# Fitting a helical minibinder to a DUF3617 family protein

An arginine sits on a loop just beyond a pair of glycines in the target, a DUF3617 family protein from Leptolyngbya sp. 'hensonii'. Its long side chain offers both a positive charge and a surface to pack against. The binder was a 65-residue helical protein, edited one position at a time, with each candidate compared with the working design, the best so far. All structures and outcomes here were predicted by computer, and real binding may differ.

Target sequence: MNGVRKFATTIALAGLVTLAVEPCVTSAHEIAPAQQTVEVEGLTIDLLRCERSNQATKCYLRITDAKQGDYCQLMAKSARAFDFAGNEYIAKETQIGSQTGRGPGISLVRGIPVSASVTFRDMQSAKDLAGLEIIAGGRGCAGRVFQFRDVAITVPKR

Starting binder: MAKLSDKEFKEIFRKLDELVDKFVKGKSSNKKLRKELKEMSPEDAEDFLNYFKAAYGVTKEEILQ

Predicted starting complex, target first:
């Protein structure tokens, strides 16, 4: 009934149907396209981008729990980045929803994506990350490890 | 035994995380960790243990022995 599975309405056979309606990978509101997506046991993290601004590098994420929607926590100490020279960087803070800090957490609603981010400091002139690793915490998310590889760091456009 | 609320989980997690960090650095024994984990529901304890294995590389056996 809720054929809102984005494409439940593939009814319009008529060629040029207002296809604009179906750039629907993004039919949910302001969904930015993900650079990479990792799913572990029903929890999905989309890596949207990493941006360098001033002396900080911030990686933007989107988290969706398809299974149960329980308390999910992002610990800064468990968000790590590696450059191609082998240096390890640990996030100084994380954000999930409206909560920010060293280990913020919120209760996810099943199937509803939530914005999140991890922020690194002192990531000198590294242009790219060889890896970004996030280990989720919280009752419903604990122990899941998300690894992203070859992550570009960009400077935000105006 | 009831499951921890979100707020309780966050507070106890912060406490346990500090204890695990000291344990893996050789600065403390596992005694306090073991006590705390045994005083909660098995489901909550398993969630903490899964996280600590992923984050610190410590096994349940190392923590609970």

## The binder's first and third helices

The first candidate, D6E, was expected to make little difference. It lengthened an acidic side chain in helix 1, but neither version of the binder could be placed reliably on the target. The starting sequence remained the working design.

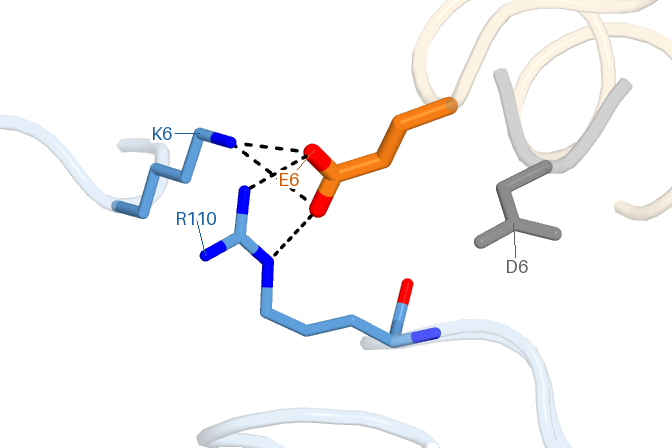
D6E near target K6 and R110, with the old binder laid onto the new pose; in all close-ups the old side chain is gray, the new one orange and target residues blue. The close-ups each come from a single predicted structure, whose polar contacts are dashed; the text follows the consensus of the predictions, so the two can differ.

D47K was expected to hurt. It reversed a charge in helix 3, and with the binder's placement uncertain both before and after, no contact could account for the result.

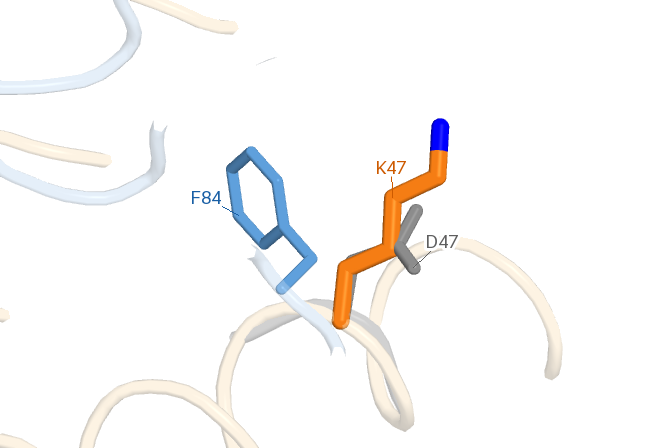
D47K near target F84, with the old binder laid onto the new pose.

A54M was likewise expected to hurt. Methionine added nonpolar bulk to helix 3, but there was still no dependable model of the complex to explain the change.

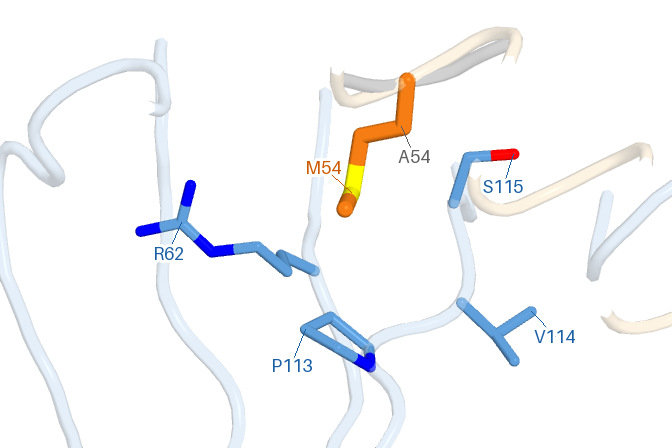
A54M near target R62, P113, V114 and S115, with the old binder laid onto the new pose.

## Around the arginine loop and neighbouring strands

F9Y was expected to help, and it became the working design. The binder now had a well-defined position, with its Y9 in helix 1 packed against target Y71, G138 and R139. Tyrosine keeps the aromatic ring and adds a hydroxyl, which plausibly suited this partly polar surface, although no hydrogen bond from it was identified.

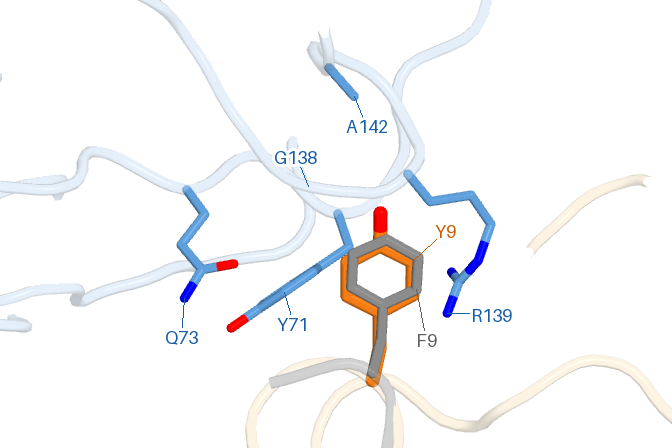
F9Y with target Y71, Q73, G138, R139 and A142.

With K3R, the expected effect was neutral. In the binder's opening loop, K3 had formed a salt bridge with target D70 while lying against the like-charged target R139. Arginine stayed against R139 but lost the bridge, and binder D44 lost its own bridge to R139. Those losses apparently cost little, and the working design kept lysine.

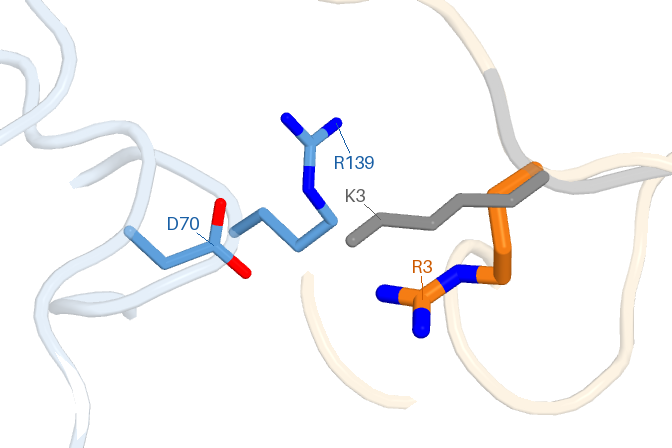
K3R with target D70 and R139.

F13Y was expected neither to help nor to hurt, and it was not adopted. Either ring rested against target M75 from helix 1, so the added hydroxyl seemed to be tolerated without contributing anything.

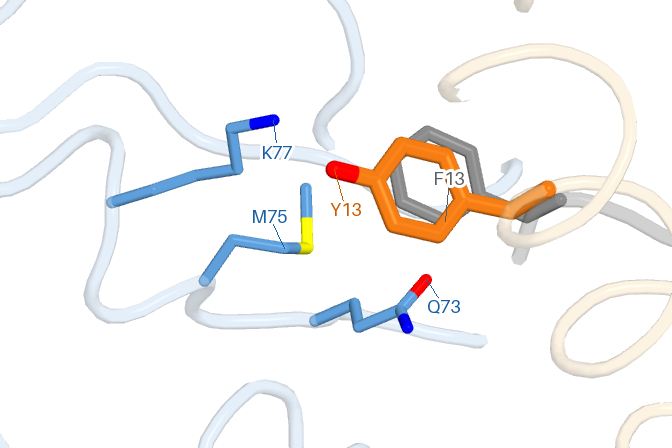
F13Y with target Q73, M75 and K77.

D6G was expected to hurt badly. Despite lying near the like-charged target D70, binder D6 had packed against target Y71, hydrogen-bonded to S107 and formed a salt bridge with R139. Glycine could supply none of these side-chain interactions, and the binder's placement became uncertain. The earlier glutamate edit, tested before any pose was established, said little about whether a longer acid would fit.

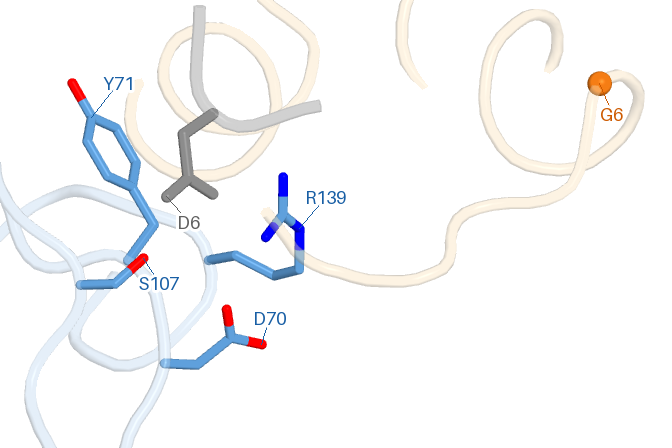
D6G with target D70, Y71, S107 and R139, the variant laid onto the earlier design's pose.

## Along the methionine and lysine patch

Y56P, too, was expected to hurt greatly. Binder Y56 in helix 3 had made a hydrogen bond to target K77, whereas the proline variant had no reliable docking position. Proline removed the hydroxyl and also tends to disrupt helices, so either effect could have been responsible.

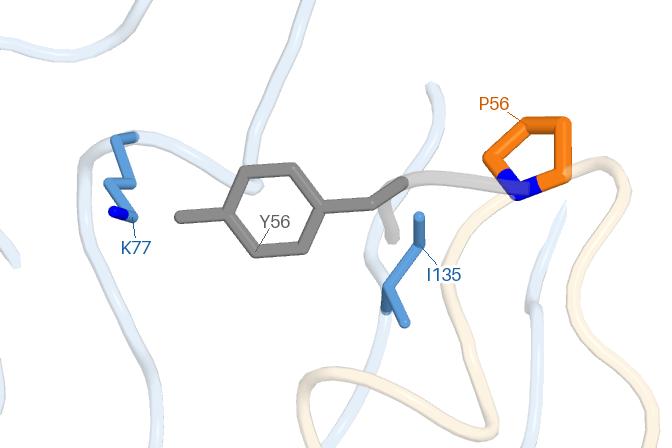
Y56P with target K77 and I135, the variant laid onto the earlier design's pose.

The next edit, R14I, was expected to help and joined F9Y in the working design. Neither residue at this helix 1 position touched the target consistently. Elsewhere, binder F13 gained packing against target G137, while binder Y51 lost its contact with target M75. The benefit was probably indirect, perhaps through a small shift in how the helices sat.

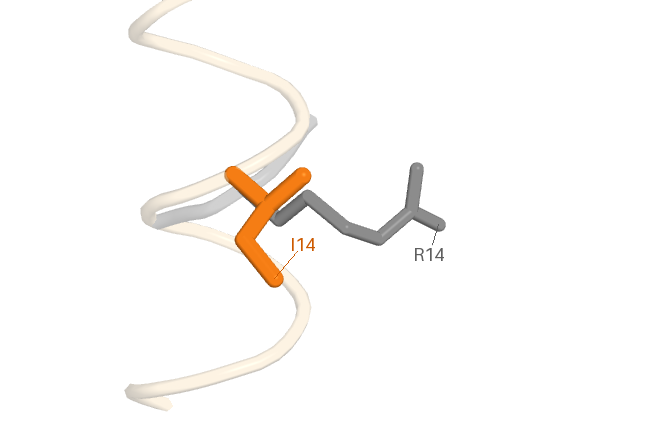
R14I, with no target residue close enough to be drawn.

For D21N, the expectation was that it would hurt severely. Binder D21, farther along helix 1, had only grazed target K77, yet the asparagine variant could not be placed with confidence. Since the two side chains are similar in size, the lost negative charge was a plausible cause, though so light a contact did not fully explain the effect.

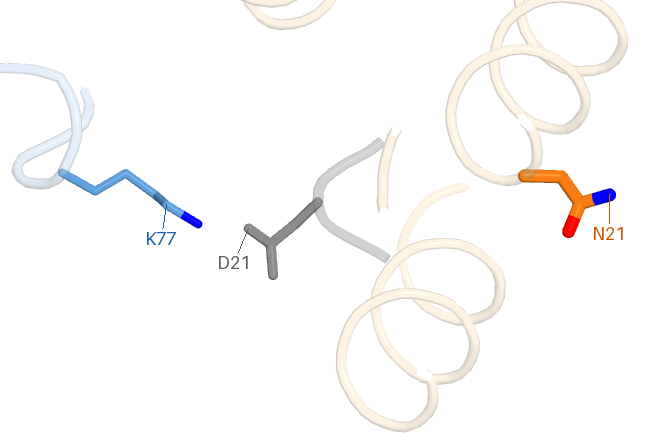
D21N with target K77, the variant laid onto the earlier design's pose.

F13L was expected to hurt a great deal. Binder F13 had been lying across target Q73, M75 and G137, and with leucine the predicted complex lost its definition. A smaller, branched side chain probably could not cover the surface that the flat ring had covered.

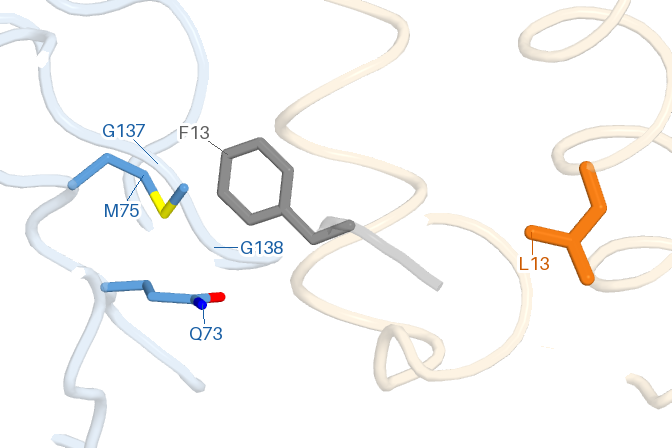
F13L with target Q73, M75, G137 and G138, the variant laid onto the earlier design's pose.

F13Y, tried again on the design carrying R14I, was now expected to hurt sharply. The phenylalanine's contacts with target Q73, M75 and G137 gave way to an uncertain placement. When the same edit had been neutral, the ring had packed only on M75. Its closer seating after R14I may have left no room for a hydroxyl, a reminder that tolerance of an edit can depend on the surrounding sequence.

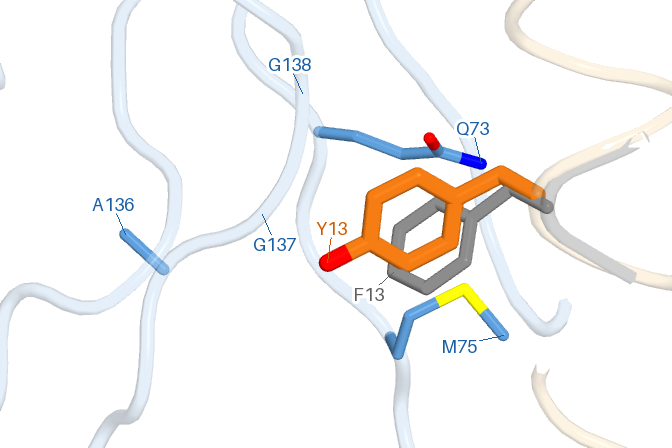
F13Y with target Q73, M75, A136, G137 and G138.

## The margins of the site

K10E was expected to hurt heavily. Binder K10 in helix 1 had brushed target Y71, Q73, G103 and P104, and reversing its charge left the binder without a trustworthy pose. None of those target residues is charged, so the local contacts offered no clear explanation.

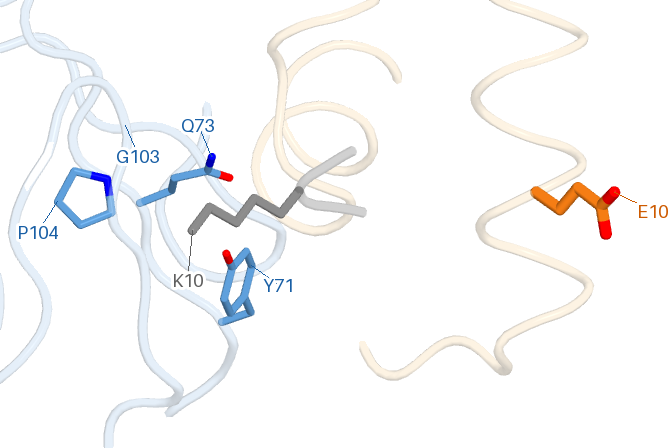
K10E with target Y71, Q73, G103 and P104, the variant laid onto the earlier design's pose.

A55N was also expected to hurt considerably. Binder A55 in helix 3 had lain lightly against target S78 and I135, but the asparagine variant could not be positioned reliably. A larger, polar side chain may have fitted poorly beside the nonpolar isoleucine.

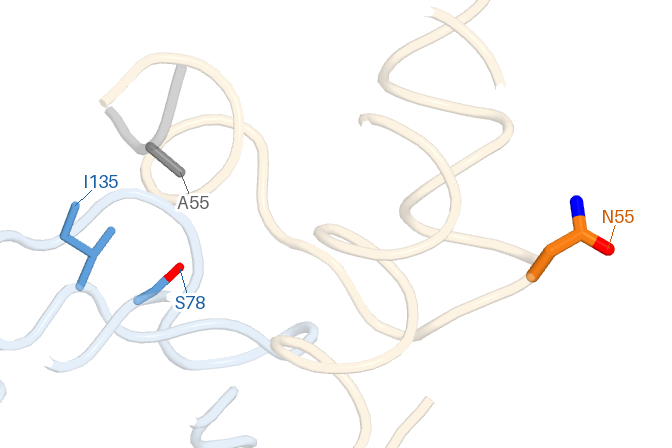
A55N with target S78 and I135, the variant laid onto the earlier design's pose.

N50R was expected to help, and the working design took it up. Both asparagine and arginine made only glancing contact from helix 3 with target A142 and G143, so the contacts did not explain the gain. Arginine's greater tendency to form helices was one possible contribution.

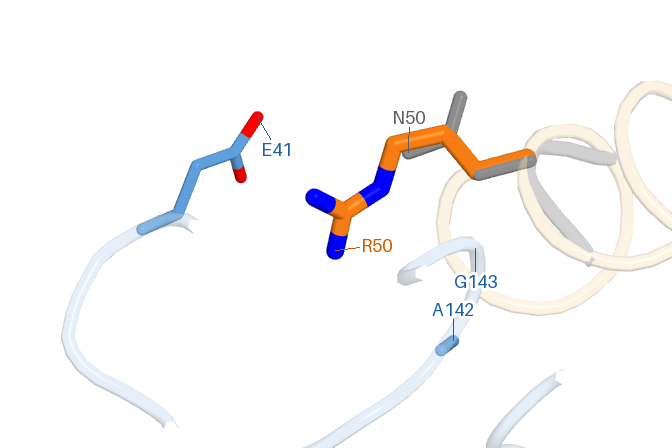
N50R with target E41, A142 and G143.

K10G was expected to hurt and was set aside. The lysine's packing against target Q73 was replaced by a backbone hydrogen bond to the same residue. Binder F13 gained contact with target G138, binder I14 reached target G103, and binder E18 formed a salt bridge with target R102. However, binder D47 lost its packing on target R139, and binder Y56 lost its hydrogen bond to target K77. The new contacts along helix 1 apparently did not make up for those lost from helix 3, and glycine may also have loosened helix 1.

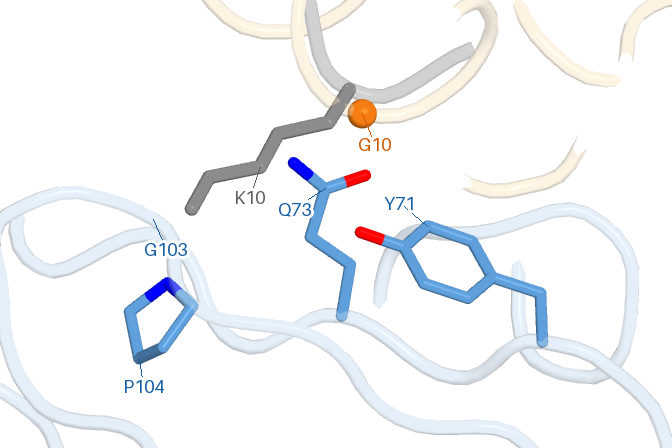
K10G with target Y71, Q73, G103 and P104.

## The assembled interface

The best design carried F9Y + R14I + N50R. Together these edits were expected to help greatly, turning a binder of uncertain placement into one with a confidently predicted interface.

Final binder: MAKLSDKEYKEIFIKLDELVDKFVKGKSSNKKLRKELKEMSPEDAEDFLRYFKAAYGVTKEEILQ

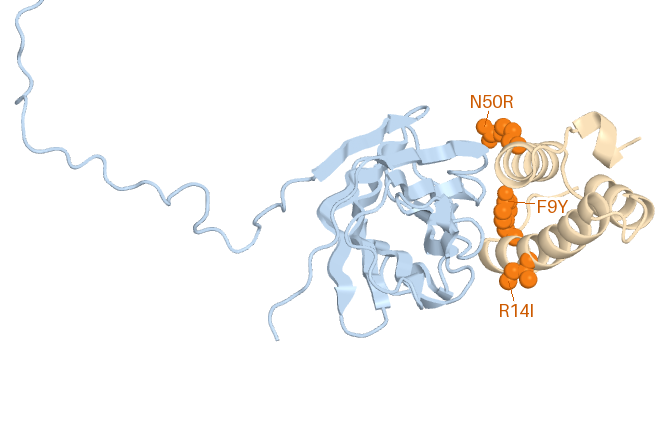
The whole final complex, with the target pale blue, the binder pale orange and side chains that differ from the start as orange spheres.

The predictions favored surrounding target R139 with acidic and aromatic groups. Binder D6 and D44 formed salt bridges with it, while Y9 and D47 packed against it and the backbone of L4 supplied a hydrogen bond. Target K77 had similar partners: a salt bridge from binder D17, a hydrogen bond from binder Y56 and, apparently, a useful nearby charge from binder D21.

Between these basic residues, the modelled target favored flat rings. Tyrosine suited binder position 9 beside target Y71 and G138, and phenylalanine suited position 13 over target Q73, M75 and G137. Binder Y51 covered target I135, A136 and G137 and hydrogen-bonded to target S78, though it was never varied. The alanines at binder positions 54 and 55 sat against target G143 and I135, respectively. Lysine was preferred at binder position 10, while isoleucine at 14 and arginine at 50 were favored for less evident reasons.

The predictions argued against removing the binder's acid at 6 or 21, reversing its charge at 10, putting glycine at 10 or proline at 56, or using asparagine at 55. Methionine at 54 and lysine at 47 were disfavored too, on weaker evidence from before the pose was defined. Once the ring at binder position 13 was closely seated, the predictions favored keeping phenylalanine there over either leucine or tyrosine.